# Pairing a minibinder with a strand of a polymerase V subunit

An exposed β-strand poses a chemical problem. Its backbone offers hydrogen bonds, but water already satisfies them, so a binder has to replace that water and also fit the side chains nearby. Here the strand belonged to the autoproteolytic subunit of translesion error-prone DNA polymerase V from Adhaeribacter, and the binder was a 90-residue miniprotein. All structures and outcomes described here came from computation, and none was measured.

The target: MKNAPPLLVDTSGVKFLPISLDSSLLLPLYGSRISAGFPSPAEDYLELRISIGELITSNPTSTFFVQVHGDSMQDAKIYEGDILAVDRSVKAQSGDVVVAKVYNEFTVKRLIIKGQKYYLVPENKKYQPLVITEEMGFEVWGKVVTVLHKL

The starting binder: MSERERERERLEERRREIMERFERAVREKRKEILDALEEIPPNPGQVVFIGEGFAFAISKDEDGKIKIKVSAEVNEELAKALKKELKRLL

Computed backbone of the complex, before any changes:
Amino acid sequence: MKNAPPLLVDTSGVKFLPISLDSSLLLPLYGSRISAGFPSPAEDYLELRISIGELITSNPTSTFFVQVHGDSMQDAKIYEGDILAVDRSVKAQSGDVVVAKVYNEFTVKRLIIKGQKYYLVPENKKYQPLVITEEMGFEVWGKVVTVLHKL
Amino acid sequence: MSERERERERLEERRREIMERFERAVREKRKEILDALEEIPPNPGQVVFIGEGFAFAISKDEDGKIKIKVSAEVNEELAKALKKELKRLL
Repeated sequence: MKNAPPLLVDTSGVKFLPISLDSSLLLPLYGSRISAGFPSPAEDYLELRISIGELITSNPTSTFFVQVHGDSMQDAKIYEGDILAVDRSVKAQSGDVVVAKVYNEFTVKRLIIKGQKYYLVPENKKYQPLVITEEMGFEVWGKVVTVLHKL
Repeated sequence: MSERERERERLEERRREIMERFERAVREKRKEILDALEEIPPNPGQVVFIGEGFAFAISKDEDGKIKIKVSAEVNEELAKALKKELKRLL
């Protein structure tokens, strides 16, 4: 009888949200930016009128939103139900958190590039890194630029 | 009382409501907020906390220093007060 050792199957994924910053998230917000290093009246004045979209991303037209399912990124403080702002215009680099397509399914993981090898690494020790192979149909859909926690 | 005085009183009531919600949310979620600060993804990246009438973003710059932005519904003075209170509560 074949008995594999117990392995946790990573069923974590993302759900694309039908939200666009050009229509639903561009609500005016008033505020000030206070930098720990360089407080300035001019810098404070410049942030008096910012939209929520400008708070979330520098590239609103290239940003899409997903909701996190599962716990595979909990050590990166990305939790079940969190909303991720994902910028598809940014080329992902090693160390970035990305939304990627693997086996025609979408997931959120940390991308690690070592030489010519690509890895999708969960931020949860109970899951194993995925070594990317040609058959997986691997495609990076964008870099996570903001994690949204609802209070 | 004048219309200007009624407007001022409505704004003060709203300001007080937002401050109370902010304090409650931060106190109740303090551990989650502090945990998020330990590992801000992506690198560099930011984490945004959104509540009713307020939002704040925390990020690291390229030197690893923490930056805080606060937005509030009523005015800039409330946003500054919320930032000060956030530093006190954390």

The binder's first strand paired with the backbone of target V147, H149 and L151. Its first helix and second strand gathered around target L151, while its second and third strands covered target L55. Each trial mutated the current lead, initially this starting design.

## The binder's sheet and second helix

Trial 1 made F49G in the binder's first strand, where the phenylalanine had rested against target H149 and L151. The variant ranked lower and was dropped. It could not be placed reliably on the target, perhaps because glycine both removed the ring and loosened the strand.

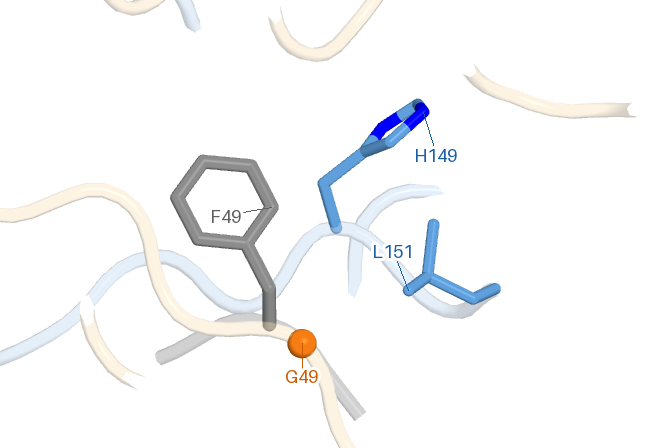
F49G beside target H149 and L151, with the old side chain gray, the new residue orange and the target blue. Dashes in these pictures mark polar contacts in a single prediction; the description keeps to bonds found in a majority of the models.

Trial 2, K83R, changed a second-helix lysine that lay against target I34. The mutation was predicted to be neutral and was not kept. Arginine found no stable partner, and in a shifted pose binder E76 left target S32 while binder N43 hydrogen-bonded to the backbone of target G95. These changes may have offset one another.

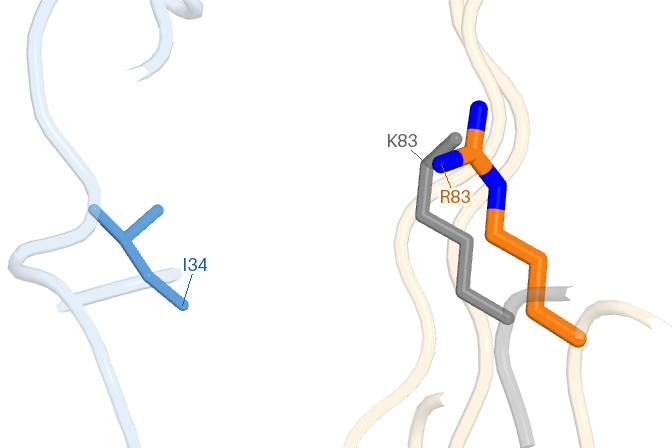
K83R with target I34.

Trial 3 introduced A57R in the second strand, where alanine touched target L55. This design was predicted to bind more tightly and became the current lead. Arginine still packed against that leucine and also hydrogen-bonded to its backbone, a bond that binder Q46 gave up as the pose moved. A long hydrocarbon stem with a polar tip plausibly suited both jobs.

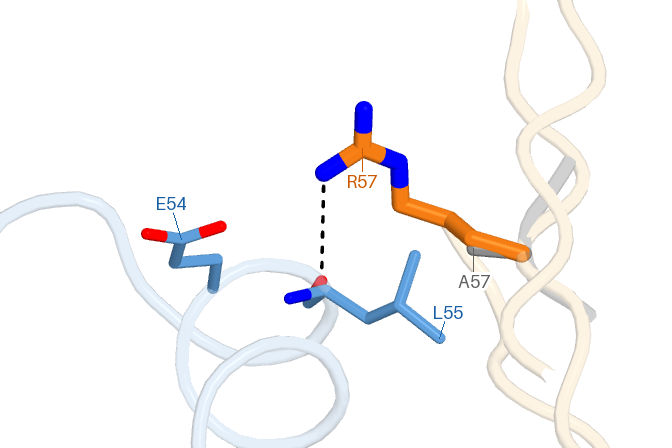
A57R with target E54 and L55.

In trial 4, A72I replaced a third-strand alanine that only grazed target L48. The design ranked far lower and was discarded. No reliable complex emerged; the branched side chain may have lacked room, but the contacts did not establish that.

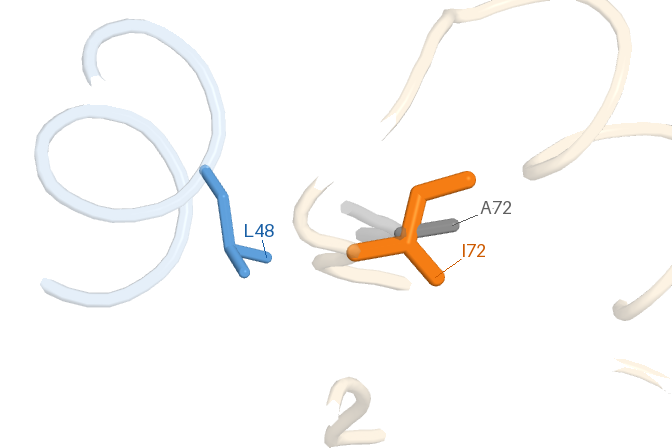
A72I with target L48.

Trial 5 combined V47H/E76G. The first-strand valine had brushed target V147, and the second-helix glutamate had no consistent partner in the current lead. Together the mutations were predicted to be beneficial, and both were carried forward. Histidine nestled against target K77, V147 and H149, hydrogen-bonding to the last. The binder's loop also gained contacts in the new pose: P41 with target E123, P42 with target R110, and P44 with target I78. The histidine, able to pack and hydrogen-bond at once, seemed the likelier contributor, although neither mutation was tried alone.

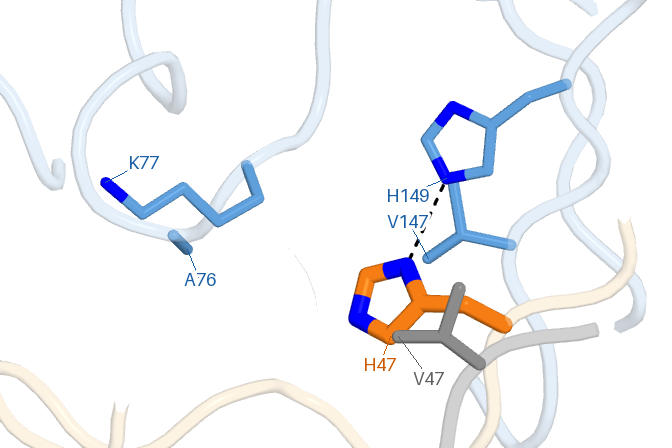
V47H among target A76, K77, V147 and H149.

Trial 6 tested E77Y at another second-helix glutamate without a lasting contact. It ranked about level with the current lead, which stayed. Tyrosine reached target Y45 and L48, and other contacts formed, but the shifted pose brought binder R14 near the similarly charged target R33 and broke a bond from binder R57 to the backbone of target E54. Gains and costs apparently balanced.

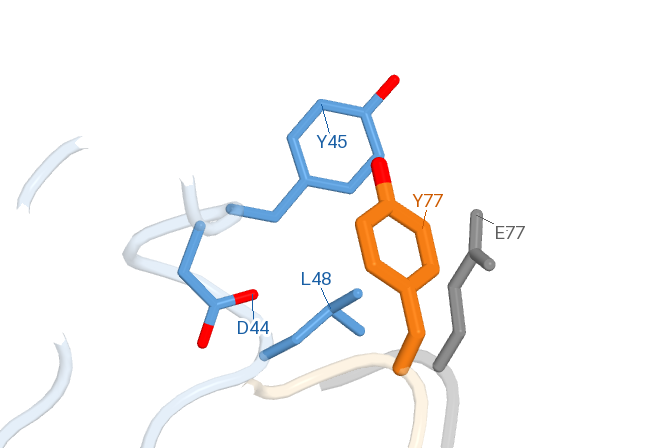
E77Y with target D44, Y45 and L48.

## The binder's loops and adjoining strands

Trial 7 made P44L/A55G. The loop proline had sat against target I78, V97 and V144, while the second-strand alanine skimmed target L55. The pair was predicted to be strongly deleterious and was rejected, with no dependable binding geometry. Proline restrains a backbone and glycine frees it, so either mutation could have disturbed the binder's shape.

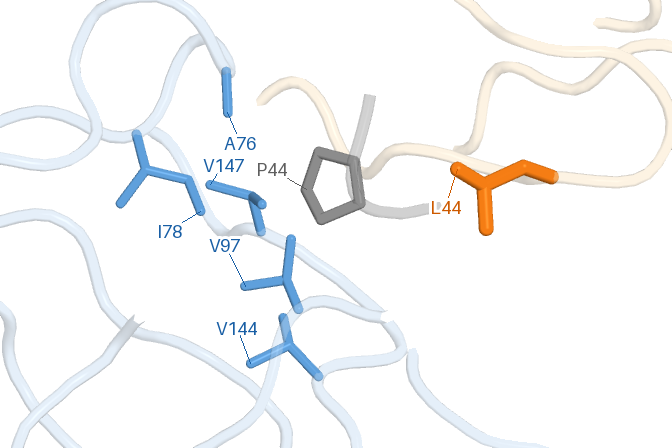
P44L with target A76, I78, V97, V144 and V147.

In trial 8, P42D/F49T replaced a loop proline whose backbone hydrogen-bonded to target R110, along with the ring lying on target H149 and L151. Predicted binding was much weaker, and the current lead stood. The variant's position on the target was uncertain. Losing the ring fitted the result of trial 1, though the loop mutation may have added damage.

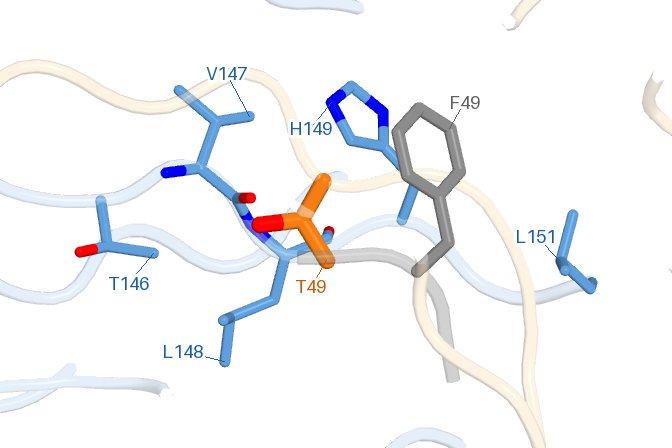
F49T beside target T146, V147, L148, H149 and L151.

Trial 9 tried P44E/I50G. The proline occupied the hydrophobic patch around target V97; the first-strand isoleucine touched target L29 and paired through its backbone with target H149 and L151. This variant ranked far below the current lead and was set aside without a trustworthy pose. A charge on a greasy patch and a floppy residue in a paired strand were both plausible causes.

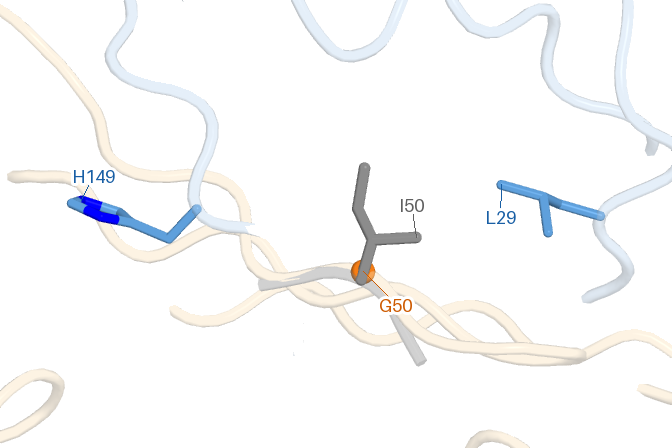
I50G with target L29 and H149.

Trial 10 brought in R57Q/E73F. The arginine had packed against target L55 and bonded to the backbone there and at target E54, while the loop glutamate leaned on target F38. The design was predicted to bind more weakly and was not retained. Glutamine kept only the hydrogen bond to target L55, and phenylalanine found no regular partner. Lost packing at either site could have been responsible.

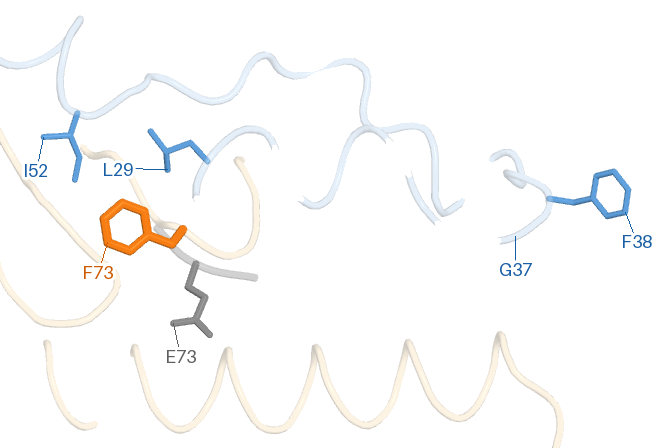
E73F with target L29, G37, F38 and I52.

Trial 11, F49N/E73R, changed the ring against target H149 and L151 and the glutamate against target F38. The combination was predicted to be highly deleterious and went no further. No clear complex was modelled. Every variant lacking binder F49 had now behaved that way, suggesting a need for its hydrophobic bulk, although the arginine's share remained unknown.

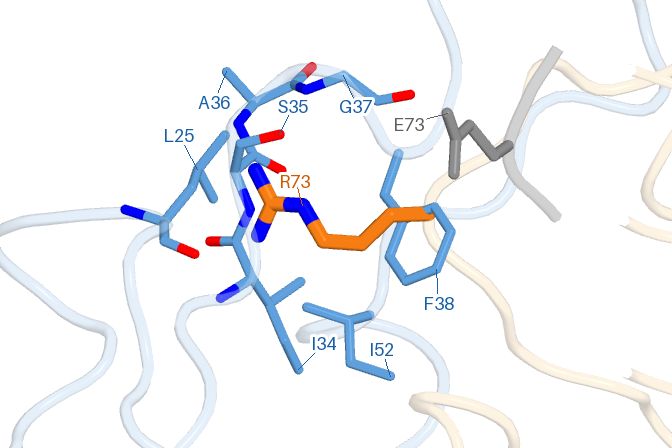
E73R near target I34, S35, A36, G37 and F38.

## The edges of the sheet and the loop before it

Trial 12 paired S71G/E77D. The third-strand serine contacted target L55, and the helical glutamate had no settled partner. The ranking was essentially unchanged, so neither mutation was adopted. In a shifted pose, glycine only brushed target L29, Y30 and L55. Aspartate's backbone hydrogen-bonded to target E47, but the two negative charges sat close together, possibly cancelling the gain.

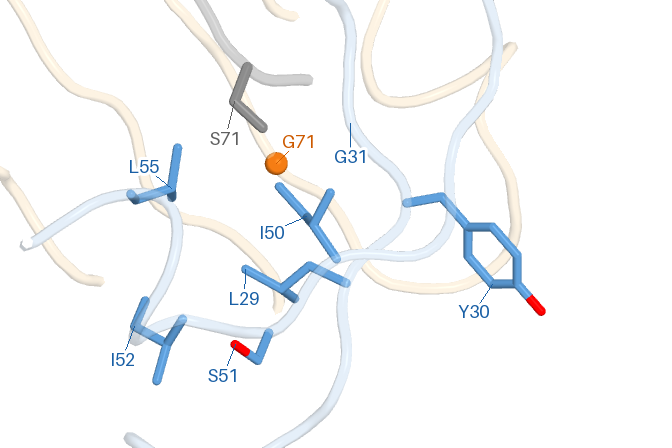
S71G with nearby target residues, including L29, Y30 and L55.

Trial 13 made Q46V/I50W in the first strand. The glutamine's backbone had paired with target V145 and V147; the isoleucine touched target L29 and paired with target H149 and L151. The design ranked higher and took over as the current lead. Valine packed against target T146 and tryptophan against target L148 and K150, with the pairing preserved except at target V145. As the pose adjusted, binder N43 bonded to target D96 and replaced binder P42 as the partner of target R110. Valine's preference for strands and tryptophan's broad surface could each have helped; their effects were not separated.

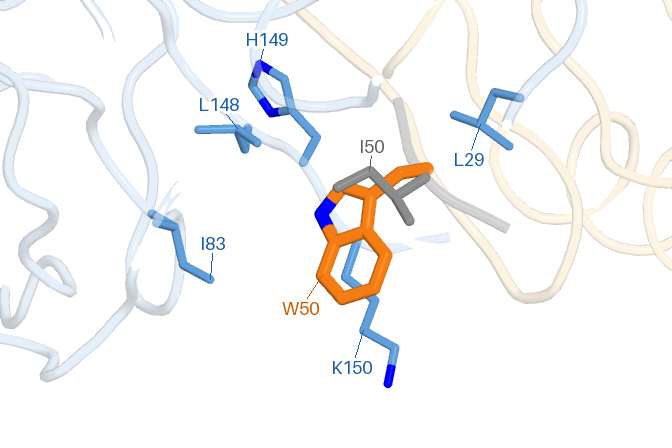
I50W with target L29, I83, L148, H149 and K150.

In trial 14, I33V/P44K altered a first-helix isoleucine at the fringe of target L151 and the proline seated on target I78, V97, V144 and V147. The variant was predicted to bind far more weakly and was abandoned, having no well-defined placement. Leucine, glutamate and lysine at this proline had all accompanied large losses, which pointed to its compact, rigid ring, though each came with a second mutation.

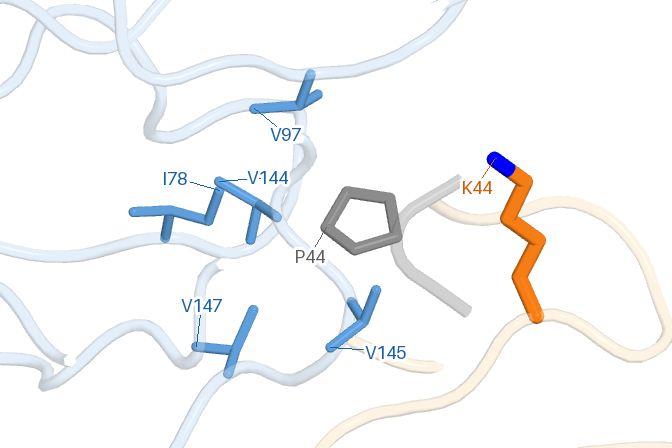
P44K with target I78, V97, V144, V145 and V147.

Trial 15 tested R16K/N43L. The first-helix arginine made no persistent contact, whereas the loop asparagine hydrogen-bonded to target D96 and, through its backbone, to target R110. The pair ranked lower, leaving the current lead in place. Lysine also went unpartnered, leucine merely grazed target A76, I78, V97 and R110, and binder P41 lost touch with target A76. The missing hydrogen bonds offered the likeliest explanation.

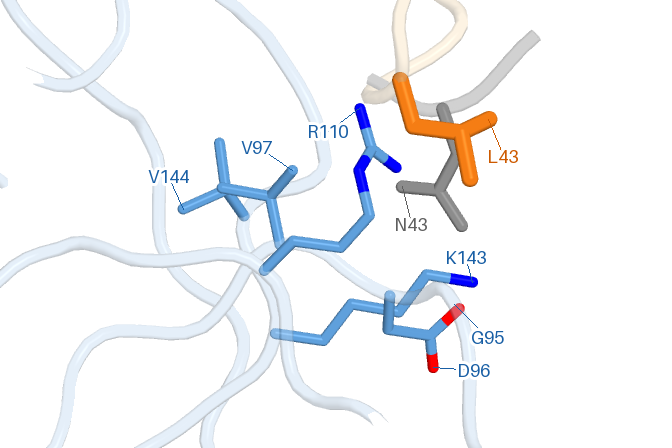
N43L near target G95, D96, V97 and R110.

## The interface as a whole

The best design came from trial 13 and carried Q46V/V47H/I50W/A57R/E76G. It ranked far higher than the start, and its interface was predicted with confidence.

Its sequence: MSERERERERLEERRREIMERFERAVREKRKEILDALEEIPPNPGVHVFWGEGFAFRISKDEDGKIKIKVSAEVNGELAKALKKELKRLL

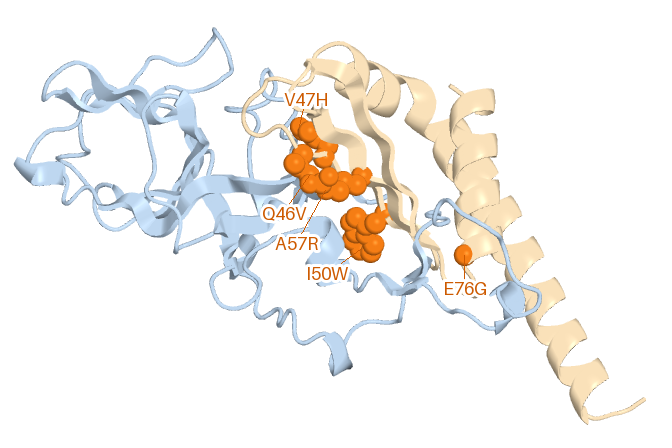
The final complex, with the target pale blue, the binder pale orange and side chains that differ from the start as orange spheres.

The predictions favored a binder strand paired with target V147, H149 and L151, with side chains covering the surface on both sides. That meant phenylalanine at binder position 49 and, as parts of double mutations, valine at 46, a hydrogen-bonding histidine at 47 and a broad aromatic at 50. In the preceding binder loop they favored a polar asparagine at 43, facing target D96, and proline at 44 on the hydrophobic patch. At binder position 57, they favored an arginine that both packed against target L55 and bonded to its backbone.

They disfavored glycine in the pairing strand, small or polar replacements for binder F49, variants lacking binder P44, and branched bulk at binder position 72. New contacts from the second helix brought no predicted gain, and in both cases came with like charges close together.